# Design review: a nanobody against the nitrite reductase small subunit

The target is the nitrite reductase (NADH) small subunit from Gammaproteobacteria.

Target sequence: MTRQVAIFRPYHSDQVFAISNIDPFFESSVLSRGLIAEHQGELWVASPLKKQRFRLSDGLCMEDEQFSVKHYDARVKDGVVQLRG

Starting nanobody, numbered sequentially along the chain: QLQLVESGGGLVQPGGSLRLSCEASGFISGIEYEGWYRQAPGKQRELVAFIDSDGDIYYADSVKGRFTISRDNAKNTVYLQMNSLRPEDTAIYYCAALVREGSRRRMYWGKGTPVTVSS

Predicted structure:
């Protein structure tokens, strides 16, 4: 099941980002429903629960680095998102 | 350190009501939120509702309008009032709390209270 991985395609390009879908503060699979915002040149997703923010490029949690999430290398090939663990 | 004990689960017919209680004891300093989760057989555990230390409340879409979370600080107890119960609400319900302990956070869980909604 891929519901545990959140995929984001925030630009009009083939660039995609992949992080765990689990909000680690709540152990709840929700990050794909979060809002994306730019901060200091980087993209972050704010969890829909309490708005903790996770950097799309590497999964870093802004509010508590110990709650950072797993990041996956991702690309678009032939119209399909591919993940490398 | 922190102990969470649920009660109030049981067997109820569709359309009925139950009130779950979660009493916190032991070291209760640093609780950032308290909430209810549920896990049905063969499914992943899901967040049902939470209330944080400021009183902000969240409900999962599947329970909005039917469930109400509340807190009695004098009794260190969080309640989940469950109305208009449906068979799909059948699950083990767990109380949980996220606690800040110094520079770290830790989730504490109760043992669960089963709820069965069946005619």
């Amino acid at each position: 099941m891929t519901r545990q991985v959140a995929i984001f395609r925030p630009y009009h390009s083939d660039q995609v980002f992949a992080i765990s879908n689990i909000d680690p503060f709540f152990e709840s699979s929700v990050l794909s429903r979060g809002l994306i915002a730019e901060h200091q040149g980087e993209l972050w997703v704010a969890s829909p629960l309490k708005k903790q923010r996770f950097r799309l490029s590497d999964g870093l949690c802004m509010e508590d680095e110990q709650f950072s999430v797993k990041h996956y290398d991702a690309r678009v090939k032939d119209g399909v998102v591919q993940l490398r663990g | 350190q922190l102990q969470l004990v649920e009660s109030g689960g049981g067997l109820v017919q569709p359309g009925g009501s139950l009130r779950l209680s979660c009493e916190a004891s032991g070291f209760i300093s640093g609780i950032e939120y308290e909430g209810w989760y549920r896990q049905a057989p063969g499914k992943q555990r899901e967040l049902v509702a939470f209330i944080d230390s400021d009183g902000d409340i969240y409900y999962a879409d599947s329970v909005k309008g039917r469930f109400t979370i509340s807190r009695d600080n004098a009794k260190n107890t969080v309640y989940l009032q469950m109305n208009s119960l449906r068979p799909e609400d059948t699950a083990i319900y767990y109380c949980a709390a996220l606690v800040r302990e110094g520079s770290r956070r830790r989730m504490y869980w109760g043992k669960g209270t089963p709820v069965t909604v069946s005619s």

All structures and outcomes here are computed predictions, and real binding may differ.

## The CDR loops and the target surface around F25

I57P/Y58F/M107R leaves predicted binding about the same, so the starting design remains the current lead. The start has no reliable placement on the target, whereas this variant does. Its F58 rests on target L49, and its R107 forms a salt bridge with target E27 and hydrogen bonds to the P24 and F25 backbone. Binder P57 makes no lasting contact.

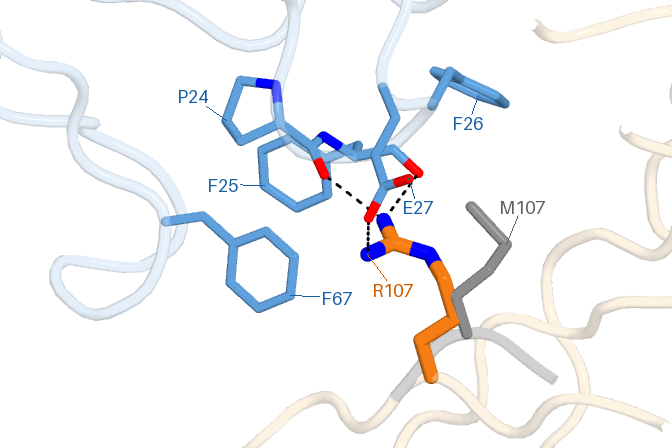
M107R beside target P24, F25, F26, E27 and F67, with the old side chain gray, the new one orange and target residues blue. Throughout, dashed lines are the polar contacts of just the one model drawn; the text counts only contacts that most of the models share.

D52R/R105H is predicted to bind worse than the start. It reverses a charge in CDR2 and largely removes one in CDR3, but without a settled pose there are no contacts to interpret.

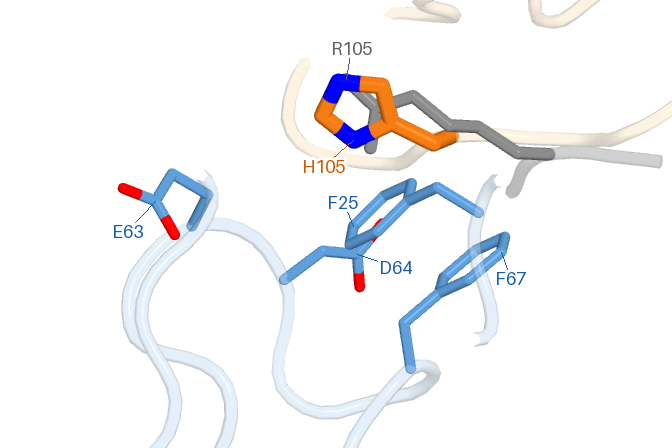
R105H with target F25, E63, D64 and F67.

With F50W/L98W, computed binding goes down. Bulky tryptophans in CDR2 and CDR3 leave the nanobody's placement unresolved.

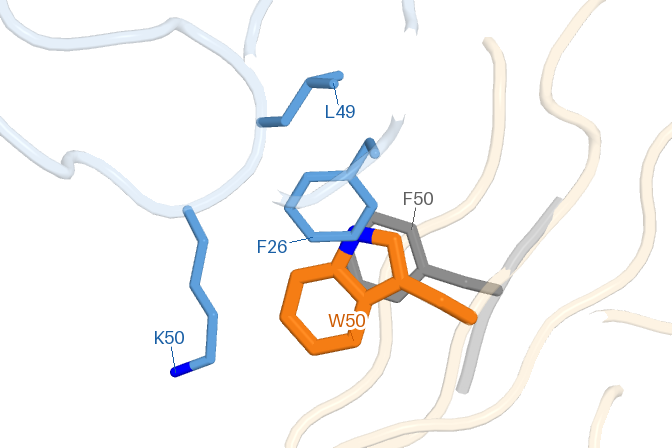
F50W with target F26, L49 and K50.

Y58F/L98N/M107R gives a predicted loss and no dependable pose. It shares two mutations with the neutral first variant, which points to either the polar N98 or the absence of P57.

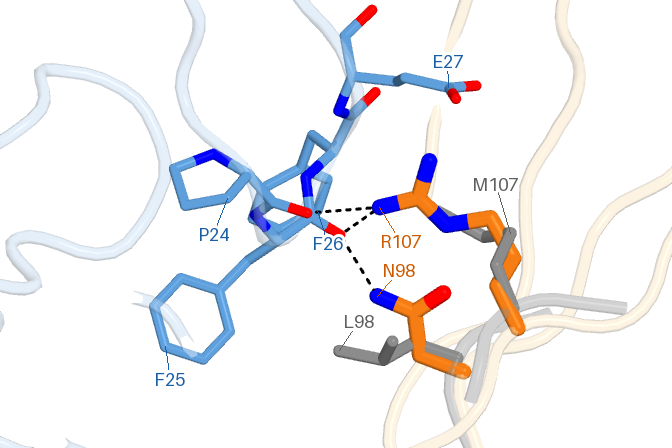
M107R and L98N with target P24, F25, F26 and E27.

L98Y/R105M is predicted to diminish binding. CDR3 gains a ring and loses a positive charge, and the docking stays too uncertain to say which matters.

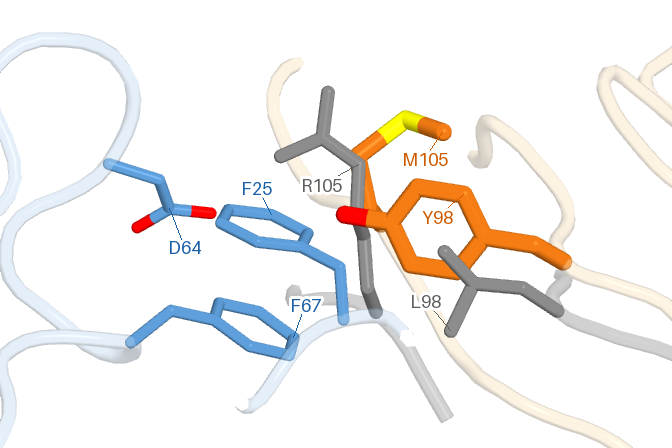
R105M and L98Y with target F25, D64 and F67.

For E101R/R105Y, the result is a predicted loss. A charge reversal and a new aromatic side chain in CDR3 do not together seat the binder.

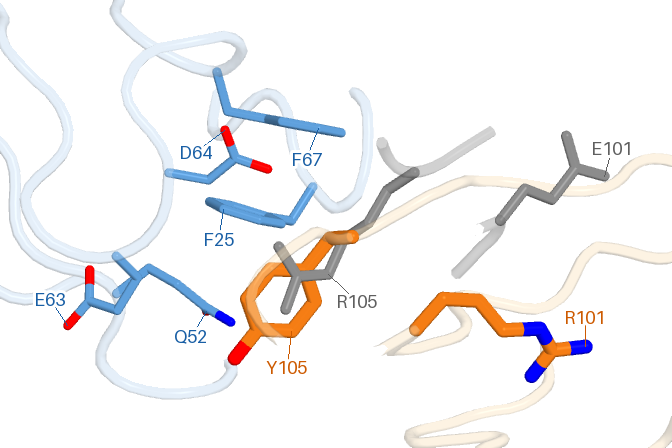
R105Y and E101R with target F25, Q52, E63, D64 and F67.

Y33V/F50I/D52Q is predicted to bind worse, and the start is still the current lead. Two rings become smaller branched side chains and an acid is neutralized, with no trustworthy complex to explain the effect.

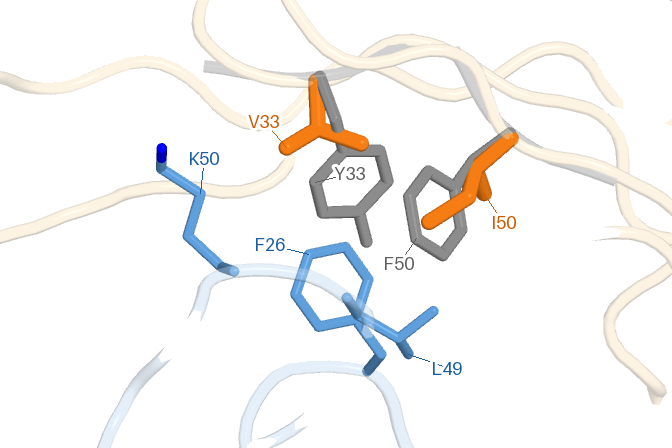
F50I and Y33V with target F26, L49 and K50, the old binder overlaid on the new pose.

S103G/R105Y/M107K is predicted to boost binding and becomes the current lead. The nanobody now adopts a defined pose. Its Y105 lies against target F25, D64 and F67, with a backbone hydrogen bond to D64. Its K107 pairs with target E27 and donates a hydrogen bond to the P24 backbone, while binder G103 has no stable partner.

A tyrosine plausibly suits the two phenylalanines, a lysine suits the acid, and glycine may help the loop turn. No single mutation can take the credit, and R105Y has already appeared in a losing pair.

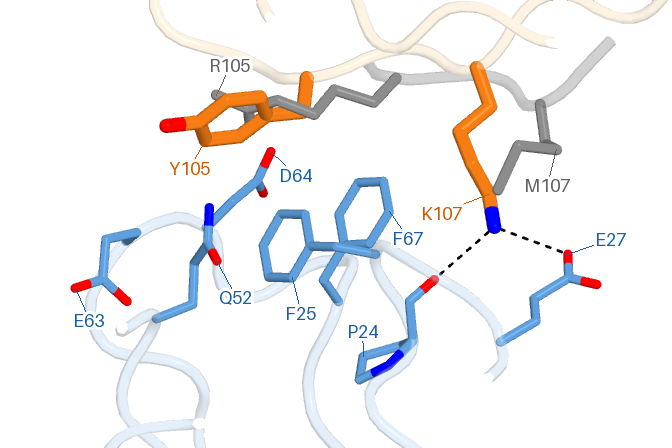
R105Y and M107K with target P24, F25, E27, D64 and F67.

L98M/V99T brings a predicted gain, and both mutations are carried forward. Where L98 touches only target F25, M98 reaches F67 too, suggesting that the longer, flexible side chain fits these rings better. Position 99 makes no consistent contact before or after, though an indirect effect is possible. Binder K107 also gains a hydrogen bond to the target F25 backbone.

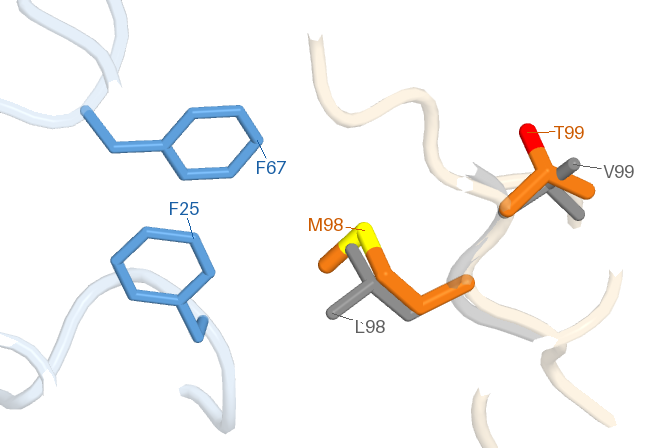
L98M and V99T with target F25 and F67.

## CDR1, CDR3 and the target's F25 to E27 loop

With Y33N/Y58M, computed binding goes down against the current lead. Position 33 still meets target F26 and position 58 still meets target L49, but binder Y37 loses its hydrogen bond to the F26 backbone. Replacing two rings may thin the packing, although the pair's effects cannot be separated.

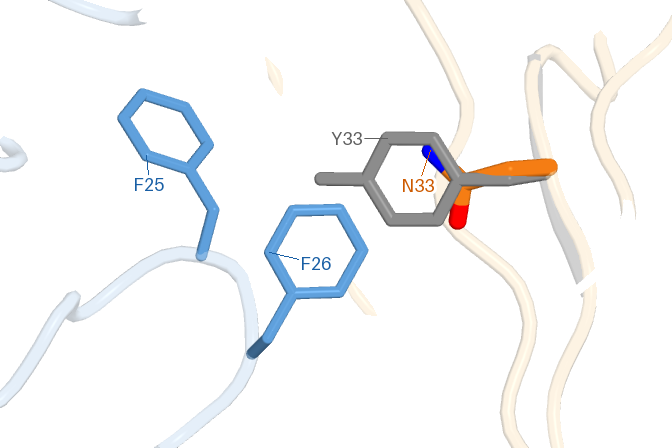
Y33N with target F25 and F26.

R104H/K107W is predicted to bind far worse, and the defined pose disappears. In the current lead, R104 only grazes target D64 and Q66, while K107 bonds to target E27 and the P24 and F25 backbone. Bulky, uncharged tryptophan cannot reproduce that network, a plausible cause, though H104 may contribute.

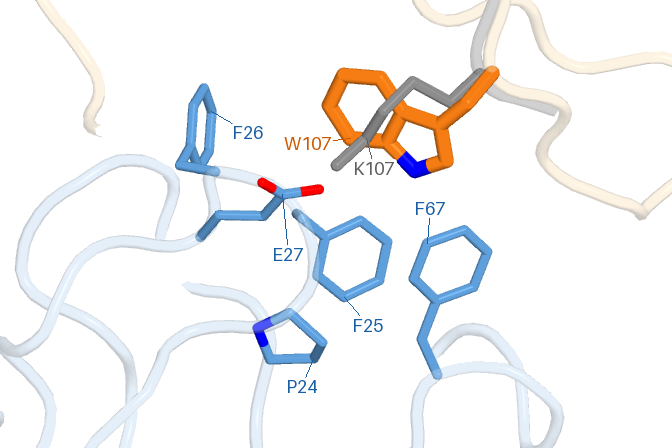
K107W with target P24, F25, F26, E27 and F67, the variant overlaid on the earlier design's pose.

Y33E is predicted to boost binding and joins the current lead. Glutamate sits against target F26 as tyrosine does, presumably through its methylene groups. Meanwhile binder Y37 loses its hydrogen bond to target F26, and binder K107 loses its bonds to target P24 and E27. The gain belongs to this one mutation, but the contacts do not explain it.

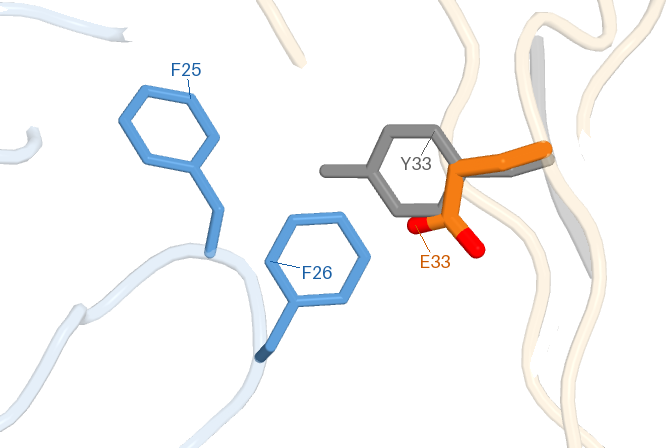
Y33E with target F25 and F26.

Y105I produces a predicted loss, so tyrosine stays. Isoleucine keeps the contacts with target F25 and F67 and the backbone hydrogen bond to D64, but no longer packs against E63 and D64. Binder M98 also trades target F67 for F26. Hydrophobicity alone seems insufficient here: the long, flat tyrosine can span both the aromatic patch and its acidic edge.

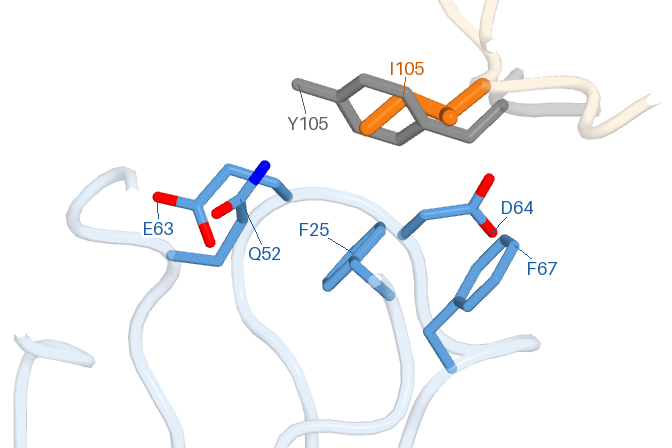
Y105I with target F25, Q52, E63, D64 and F67.

E33Y/R100K/K107R sends computed binding down sharply. The restored Y33 contacts target F26 and hydrogen bonds to the F25 backbone, and binder Y37 regains its bond to F26. R107 keeps lysine's bond to target F25 and recovers those to P24 and E27, while K100 loses only a glancing touch on target E63.

These contacts do not account for so large a loss. Undoing the favorable Y33E probably contributes, and extra hydrogen bonds are evidently no guarantee of better predicted binding.

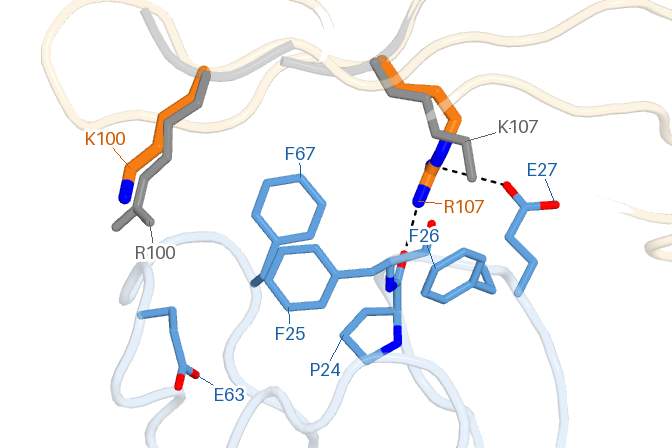
K107R and R100K with target P24, F25, F26, E27, E63 and F67.

## CDR2, the CDR3 tip and the target's charged flanks

D52K/R104G is predicted to diminish binding greatly, leaving no reliable pose. In the current lead, D52 forms a salt bridge with target K50, and R104 forms one with target D64 while leaning on Q66. Lysine would set like charges together at the first site, and glycine removes the side chain at the second. Either could drive the loss.

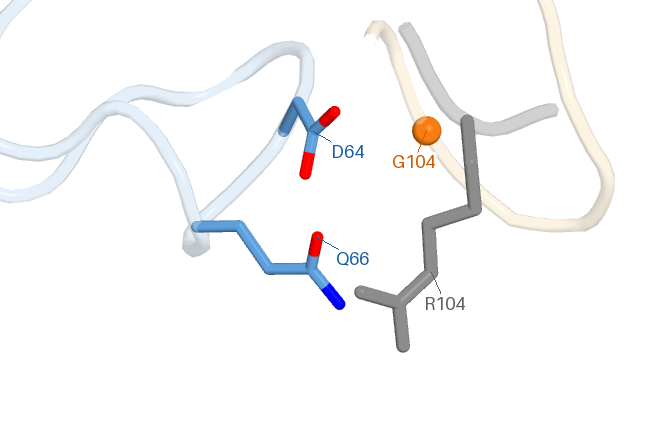
R104G with target D64 and Q66.

For F50L/R104G, the predicted loss is large and the placement becomes uncertain. Binder F50 lies against target F26, L49 and K50, a surface that the smaller leucine may cover poorly. Because R104G is shared with the previous variant, losing the bridge to target D64 could also underlie both results.

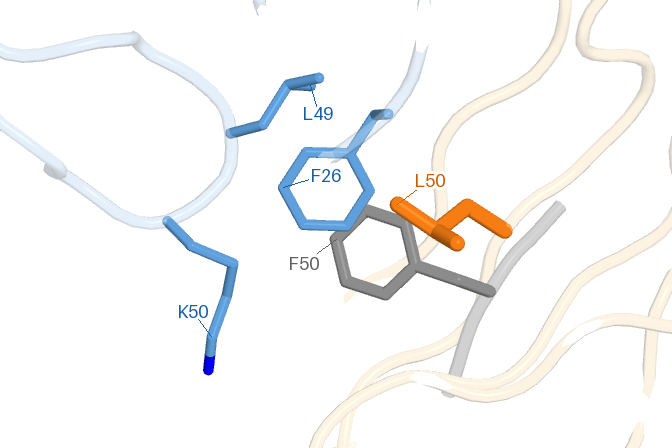
F50L with target F26, L49 and K50.

With E101R/G102R, computed binding goes up, and this variant becomes the current lead. Neither CDR3 position holds a persistent target contact before or after. The added positive charge may favor the target's acidic E63 and D64 from a distance, or replacing glycine may restrain the loop, but both are inferences. E101R also appears in an earlier losing pair, so it cannot be assumed to help alone.

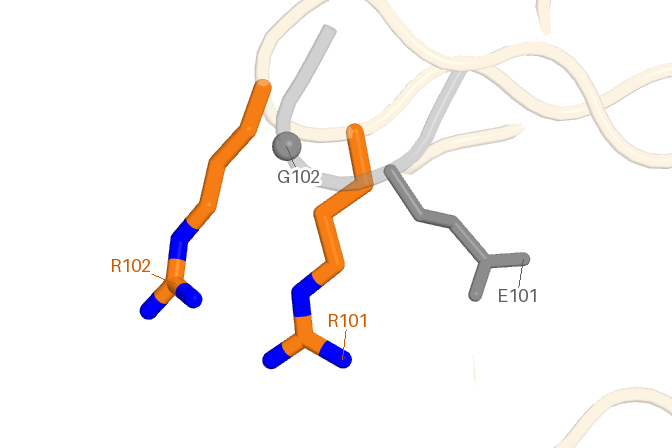
E101R and G102R, with no target residue near enough to be drawn.

F50P/G103D is predicted to bind far worse and loses the settled pose. Proline removes the ring that meets target F26 and K50, and may distort the binder's backbone. G103 brushes target E63 and D64, where an aspartate would probably be repelled. The two effects are not isolated.

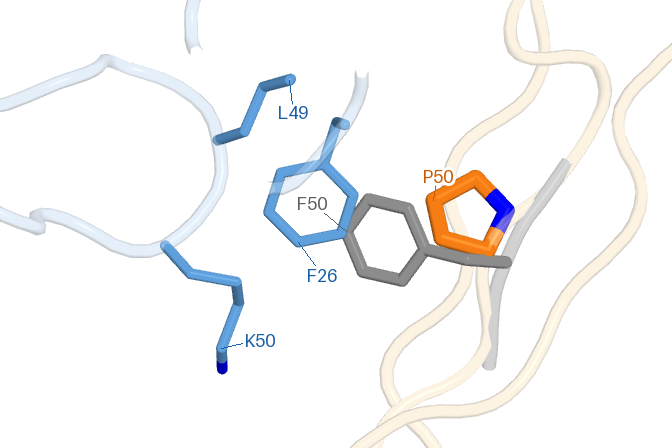
F50P with target F26, L49 and K50, the variant overlaid on the earlier design's pose.

## The interface as a whole

The best design carries Y33E/L98M/V99T/E101R/G102R/S103G/R105Y/M107K. It is predicted to bind far better than the start, with moderate confidence in the modelled interface.

Final sequence: QLQLVESGGGLVQPGGSLRLSCEASGFISGIEEEGWYRQAPGKQRELVAFIDSDGDIYYADSVKGRFTISRDNAKNTVYLQMNSLRPEDTAIYYCAAMTRRRGRYRKYWGKGTPVTVSS

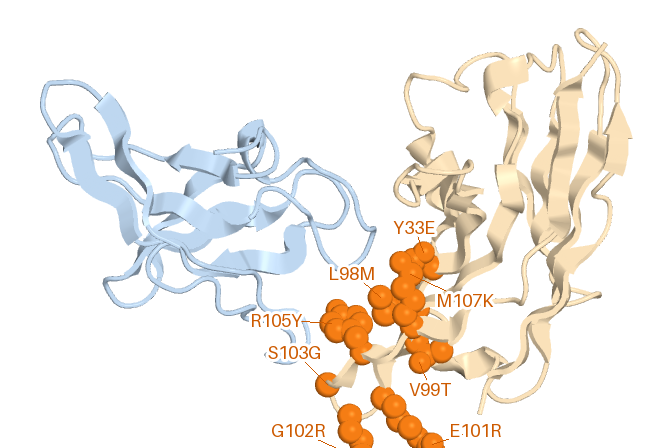
The final complex, with the target pale blue, the binder pale orange and side chains that differ from the start as orange spheres.

The predictions favor a binder that covers the target's phenylalanines. Against target F25 and F67, they prefer tyrosine to isoleucine at 105, and a flexible hydrophobic methionine at 98, tested together with T99. Target F26 is met by binder F50, framework Y37 and L47, and position 33, where glutamate does better than tyrosine. Binder Y58 covers target L49.

Around this patch, the favored design matches charges: an acid at 52 for target K50, arginine at 104 for target D64, and framework R45 for target E27, which binder W109 also contacts. Lysine at 107 supplies a hydrogen bond to the target F25 backbone, and the CDR3 tip is positive, with glycine at 103.

The predictions argue against shrinking Y105 and, from combined mutations only, against replacing F50, reversing the charge at 52, removing R104, or placing an acid at 103 or tryptophan at 107.